User: A lone tryptophan sits among the arginines, lysines and nonpolar residues of a mostly helical site on my target, a HEAT repeat domain-containing protein from Cyanobacteriota.

The target is: MTIVTSEEIAQFRSKLSNYPEAMKALDVIEDCEGDLEDAAISLAINAGQQPQRENSEWLDALARKCRAVICQKELRQDLLQNSYSSVFRYLIETPLLPKILVAPVLMYVVSQGVNSFCEPLDSKL

The starting 65-residue minibinder is: SKMEKLREYMLDEMNEAPKMGDSYEVFKAMVKELIKNFKGEDKKQLKKLGDEFLKEYKKILKEMQ

Structure prediction before any mutation:
Amino acid sequence: MTIVTSEEIAQFRSKLSNYPEAMKALDVIEDCEGDLEDAAISLAINAGQQPQRENSEWLDALARKCRAVICQKELRQDLLQNSYSSVFRYLIETPLLPKILVAPVLMYVVSQGVNSFCEPLDSKL
Amino acid sequence: SKMEKLREYMLDEMNEAPKMGDSYEVFKAMVKELIKNFKGEDKKQLKKLGDEFLKEYKKILKEMQ
């Protein structure tokens, strides 16, 4: 269970204000009181997905599919510097996940720690 | 080699994906992004490796139905 703060929500709103899919997702995250897993499940259902309800690891599994993008040197450095728009733009143009789920995934990765999240791919390279 | 390490990563992701219910299109996109990041390797070998994993993943998905 990953709970983000109102300050983290506000930071993402500020950095992703040009992306309607991000702003809609952040509204749901705020409605879920920062609970990223609840928000992501709600957003996925509204996007026509069928998330597994009993799997608390669903959001983590979704984020893992994005490692090849998120962990690229430039995009990882952007996340470490609290700059989210380049990685957001990249991900919304892939079929890795619905556009509405990109913001929850990025918030989850930042919350976990970007370098820790990328370590399983880094150890293979 | 980087090819052997990439193969190991793809095996791990392929074995985990069926448990998480990932679609073929999601797995294909992941493989495509991984291959883009392997500059300097033989592109024919990279494409062949990717195609092998996609074929195996499709077989696994059919067996889960």

How should I read the comparisons?

Advisor: Each step compares one mutation with the best design so far. All structures and binding effects come from computation, not measurement.

User: Is the N37L variant worth pursuing for binding?

Advisor: No, it is predicted to bind far worse. On binder helix 2, N37 hydrogen-bonds to the backbone of target A68 and rests against Q72. Leucine cannot make that bond, which may be why the variant has no reliable placement.

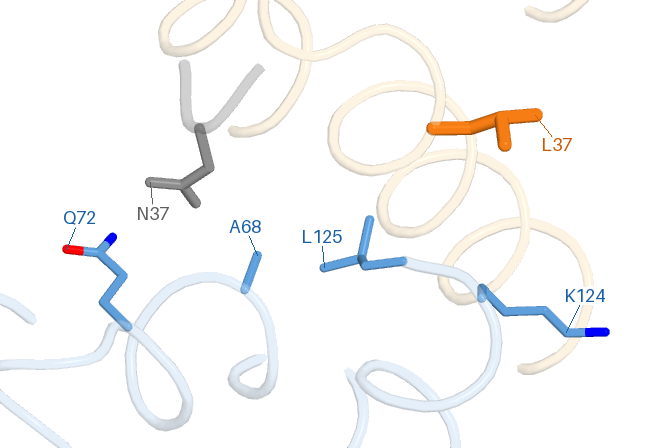
N37L overlaid on the earlier pose, with the old side chain gray, the new one orange, and target A68, Q72, K124 and L125 blue. These views use one predicted model apiece and draw its polar contacts as dashes; only those that persist from model to model count as bonds in the text.

User: What would you expect E25N to do to binding?

Advisor: Probably weaken it greatly. The modelled complex becomes uncertain, yet E25, on helix 2, has no steady target contact to explain that.

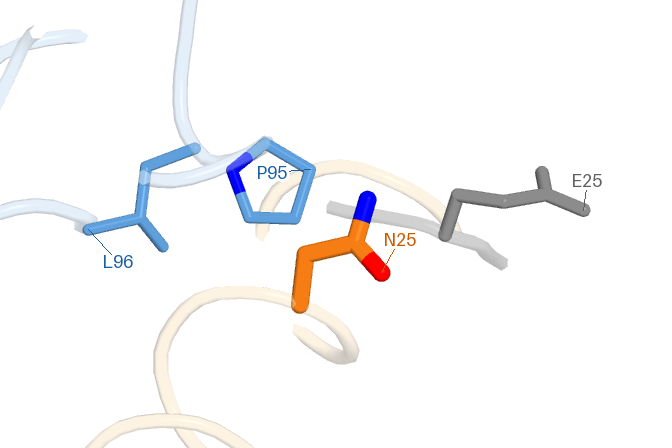
E25N on the earlier pose, with target P95 and L96.

User: Should E33S go into the affinity-maturation round?

Advisor: No; it is predicted to undermine binding. From helix 2, E33 lies against target V69 and Y90 and hydrogen-bonds to Y90. Serine, apparently too short, only grazes A68, V69 and L96.

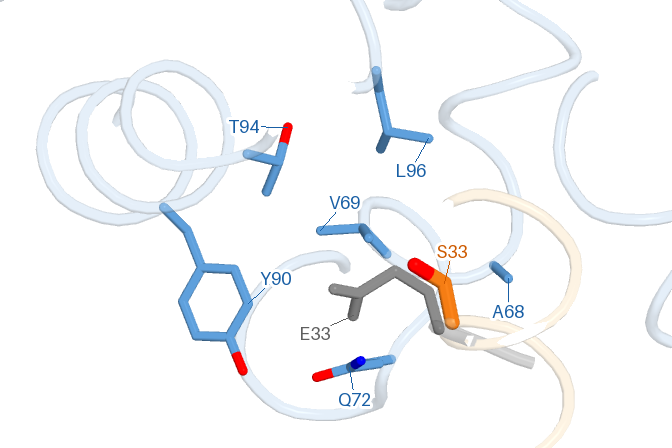
E33S with target A68, V69, Y90 and L96.

User: Is E16R worth pursuing?

Advisor: Yes, predicted binding is far better, so it carries forward. On helix 1, E16 touches target R64; arginine adds A61, while binder F38 gains target K124. The gain comes despite a like charge beside R64 and the loss of binder E13's salt bridges to R64 and R67, so charge pairing does not explain it.

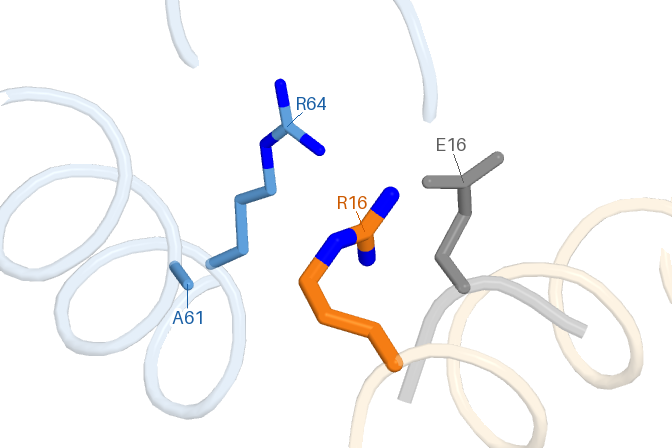
E16R with target A61 and R64.

User: What might D12Y do to binding?

Advisor: Probably weaken it sharply. D12, on helix 1, has no steady contact in the current model. Tyrosine hydrogen-bonds to target R64, but binder K2, R16 and M20 lose packing against target L125, A61 and W58, respectively. Although R16 gains a bond to A61's backbone, the ring may unseat the helix.

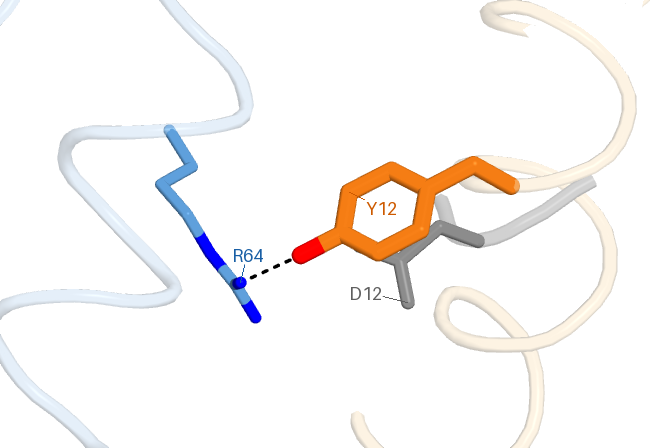
D12Y with target R64.

User: Does M30E belong in the maturation round?

Advisor: Yes; it boosts predicted binding, making E16R/M30E the best design so far. On helix 2, methionine brushes target K65 and L96. Glutamate also brushes R64, and its charge plausibly suits this basic patch. Binder L6 gains contact with target K124 too.

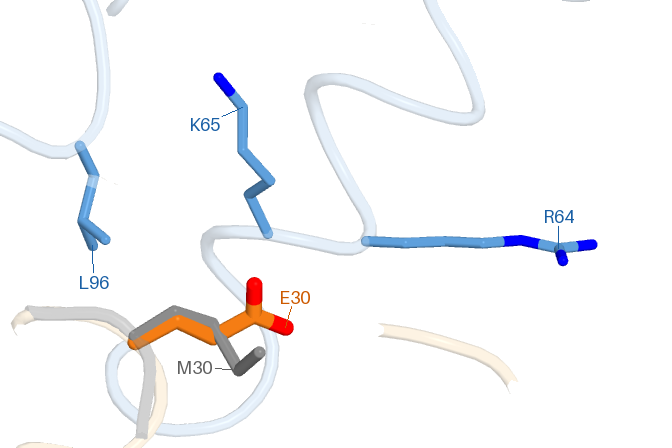
M30E with target R64, K65 and L96.

User: Is the L6D variant worth pursuing?

Advisor: No, it is expected to bind far worse. L6, on helix 1, leans on target K124, whereas the variant finds no convincing pose. Nonpolar packing may matter more here than an opposite charge.

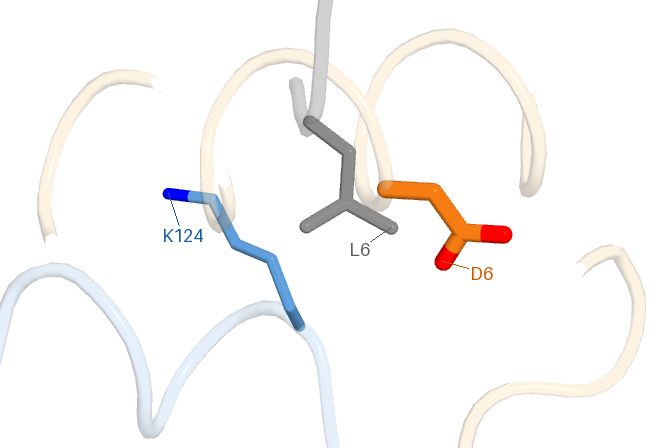
L6D on the earlier pose, with target K124.

User: How would you expect E33W to affect binding?

Advisor: It weakens predicted binding. Tryptophan still covers target V69 and Y90 and adds Q72, but the Y90 hydrogen bond goes, along with packing by binder L6, Y9 and E25. Serine also loses that bond, suggesting that bulk cannot replace it.

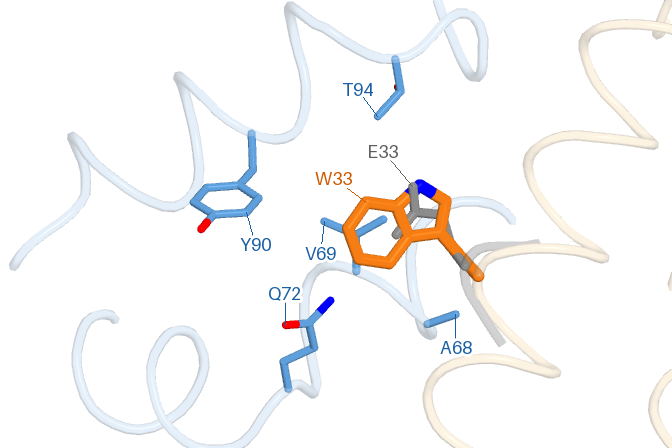
E33W with target V69, Q72 and Y90.

User: Should K19S go into the round?

Advisor: Optional; computed binding seems unaffected, and K19 stays. Either side chain only skims target Q52 from helix 1, so little seems at stake.

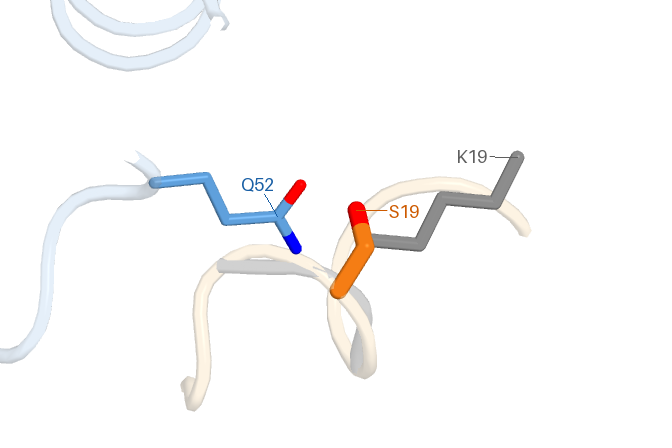
K19S with target Q52.

User: Is K5D worth following up?

Advisor: Not for binding; the prediction is about the same, so K5 stays. Both residues rest against target K124 from helix 1, and reversing the charge creates no salt bridge.

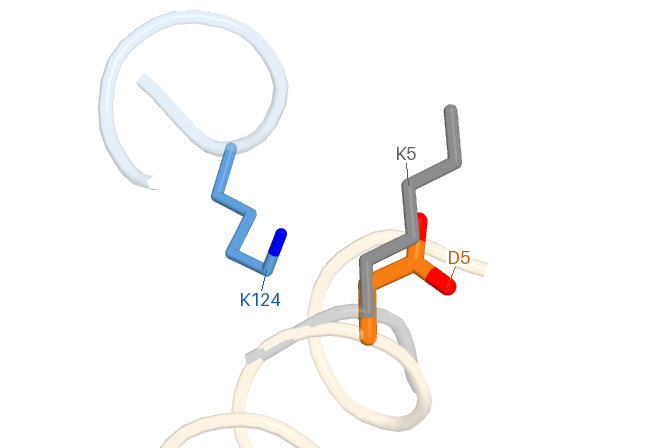
K5D with target K124.

User: What would E13D do, if anything?

Advisor: Probably weaken binding greatly. In the model, E13 on helix 1 lightly touches target R64, K65 and R67. Aspartate forms a salt bridge with R67, but binder L6, E25 and L34 lose target K124, P95 and A68, respectively. The shorter side chain may secure its bridge at the expense of the wider fit.

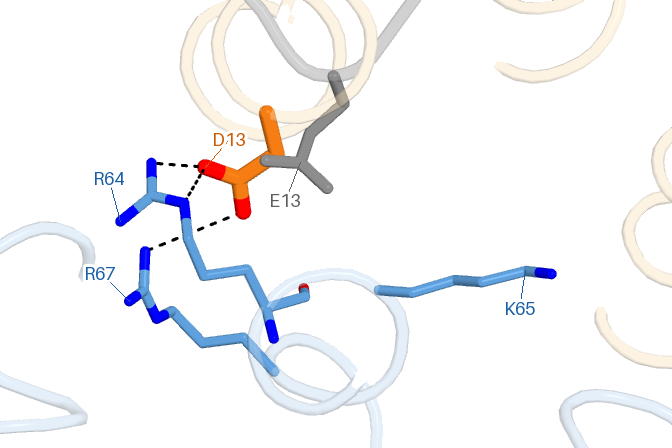
E13D with target R64, K65 and R67.

User: Should R16M enter the maturation round?

Advisor: Optional; predicted binding hardly changes, so R16 stays. Methionine keeps target A61 and releases R64, which pairs with binder E13 again. The benefit of E16R may therefore come from reaching A61 or removing glutamate, rather than from positive charge.

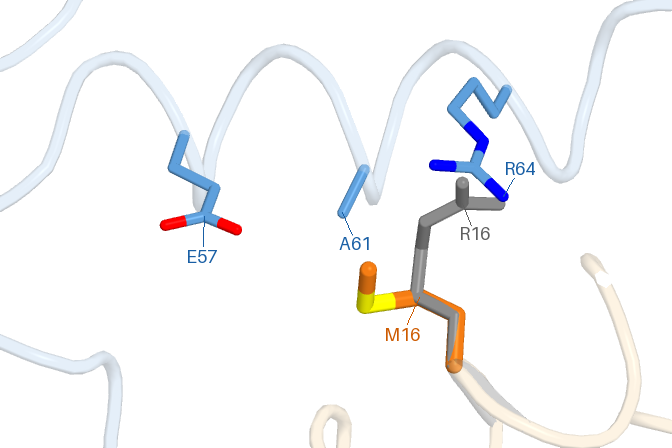
R16M with target E57, A61 and R64.

User: Is Y9F worth pursuing?

Advisor: No, modelled binding is far worse. From helix 1, Y9 hydrogen-bonds to target R67 and nestles against R67, L121 and K124. Phenylalanine keeps the latter two but loses R67, which points to the missing hydroxyl.

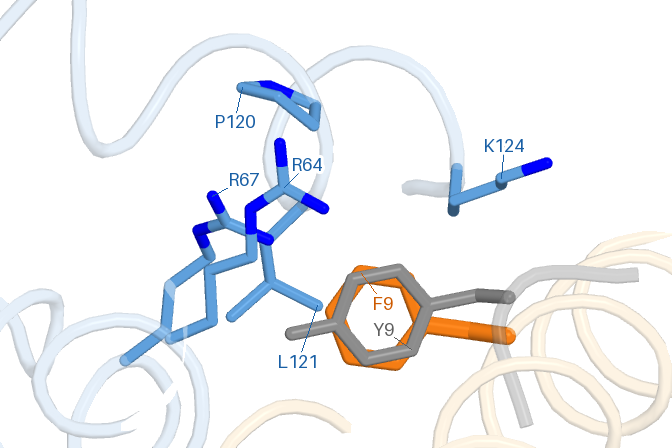
Y9F with target R67, L121 and K124.

User: What do you expect from Y9Q?

Advisor: Much weaker predicted binding, with no dependable pose. Glutamine can hydrogen-bond but lacks the ring that meets target L121 and K124, so this position seems to need both ring and hydroxyl.

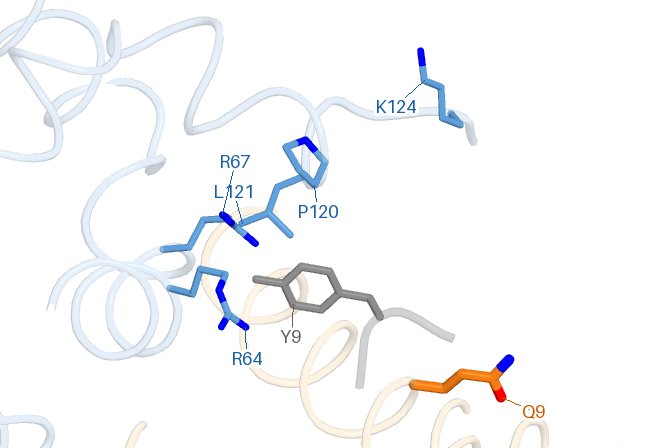
Y9Q with target R67, L121 and K124.

User: Should E30R go into the round?

Advisor: No; it is predicted to undermine binding severely, leaving the binder's placement uncertain. Where glutamate sits near target R64 and K65, arginine is probably repelled.

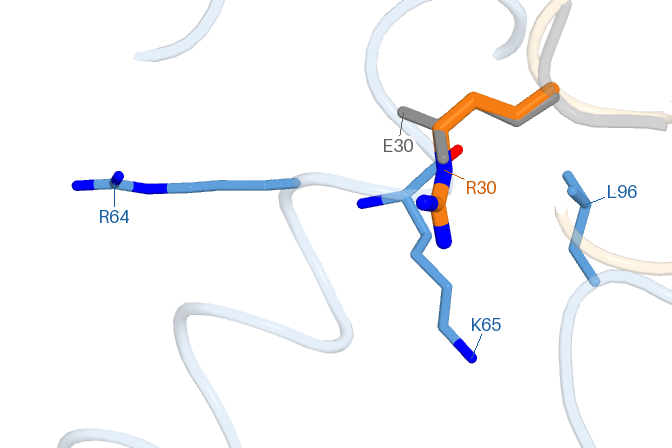
E30R on the earlier pose, with target R64, K65 and L96.

User: Is N37L worth pursuing on the E16R/M30E design?

Advisor: Yes, here it is predicted to bind better, and it joins the best design so far. Leucine trades the backbone hydrogen bond to target A68 for packing against A68 and Q72, while binder L34 loses A68 and L121. The same mutation fares far worse in the first step; perhaps the other changes now hold the binder well enough to spare that bond.

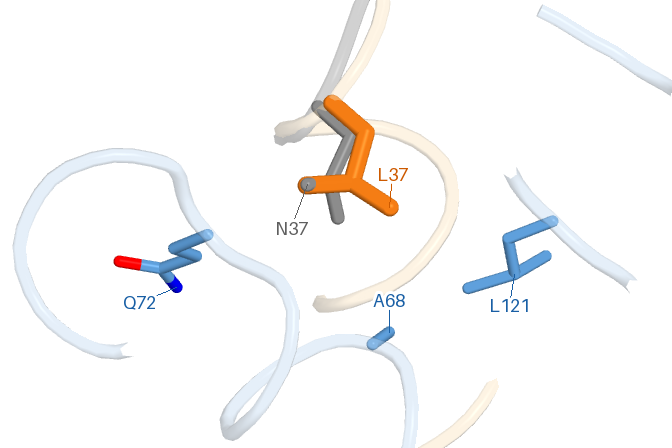
N37L with target A68, Q72 and L121.

User: What would F38W do to binding?

Advisor: Probably weaken it. In the model, loop residue F38 meets target L125, and tryptophan extends to L121 and K124. Despite other new contacts, binder Y9 and R16 lose packing against target R67 and A61, so the larger ring may displace helix 1.

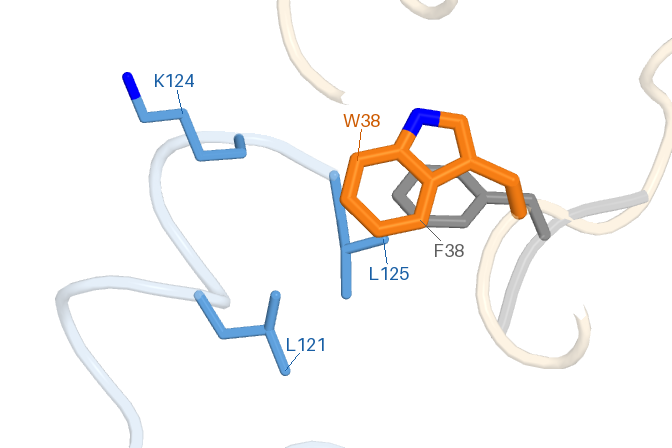
F38W with target L121, K124 and L125.

User: Does L37M belong in the round?

Advisor: No; it lowers predicted binding. Methionine keeps target A68 and Q72 and adds C71 and L121, but binder Y9 loses its packing against target R67. That loss, or methionine's flexibility, may outweigh the added contacts.

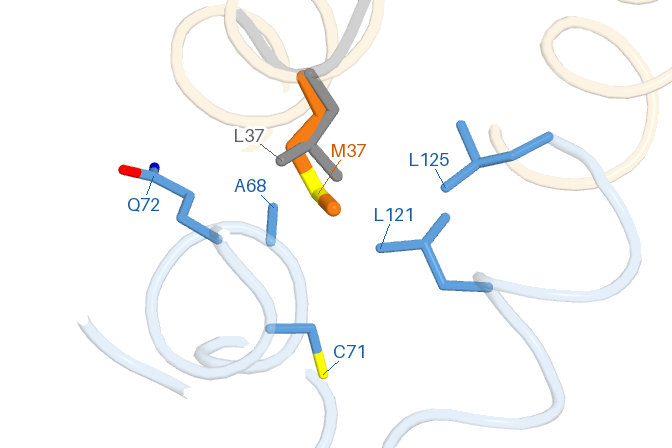
L37M with target A68, C71, Q72 and L121.

User: Is K2F worth pursuing?

Advisor: Not for binding; it is essentially unchanged in the prediction, so K2 stays. Early in helix 1, lysine grazes target K124 and L125, while phenylalanine settles against L121 and S123. Binder Y9 and L34 gain contacts and K5 loses target K124, with no evident net benefit.

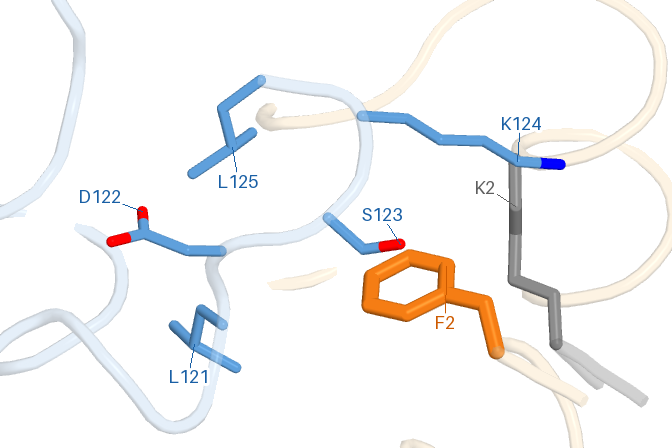
K2F with target L121, S123, K124 and L125.

User: Which design comes out best overall?

Advisor: E16R/M30E/N37L, predicted to bind far better than the start, with a confidently modelled interface.

Its sequence is: SKMEKLREYMLDEMNRAPKMGDSYEVFKAEVKELIKLFKGEDKKQLKKLGDEFLKEYKKILKEMQ

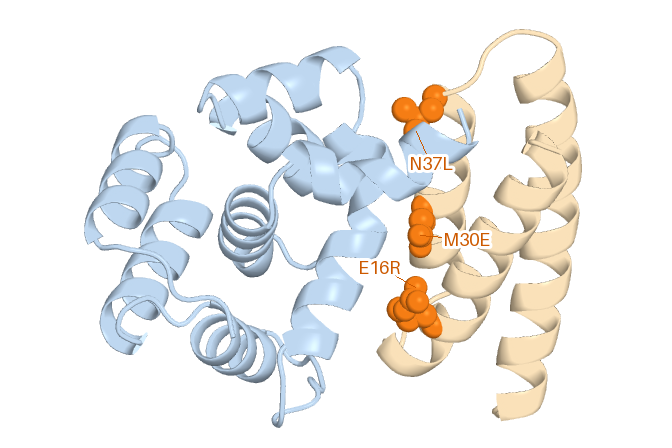
The whole final complex, with the target pale blue, the binder pale orange and the E16R/M30E/N37L side chains as orange spheres.

User: What does this target want from a binder?

Advisor: On binder helix 1, the predictions favor leucine at 6 against target K124, tyrosine at 9 bonding to R67, and a long side chain at 16, arginine or methionine, reaching A61. Binder M20 covers the target's tryptophan, W58, and binder D22 pairs with target K65, though no step varies either.

On helix 2, they favor glutamate at 30 beside target K65 and glutamate at 33 bonding to Y90. Leucine at 37 suits target A68 and Q72, but only in the design already carrying E16R/M30E. In the following loop, phenylalanine at 38 is preferred against target L125.

They argue against positive charge at binder position 30, aspartate at 6 or 13, tyrosine at 12, asparagine at 25 and tryptophan at 33 or 38, while positions 2, 5 and 19 tolerate the mutations tried. Above all, they disfavor adding local contacts at the cost of the packing and hydrogen bonds that appear to anchor both helices.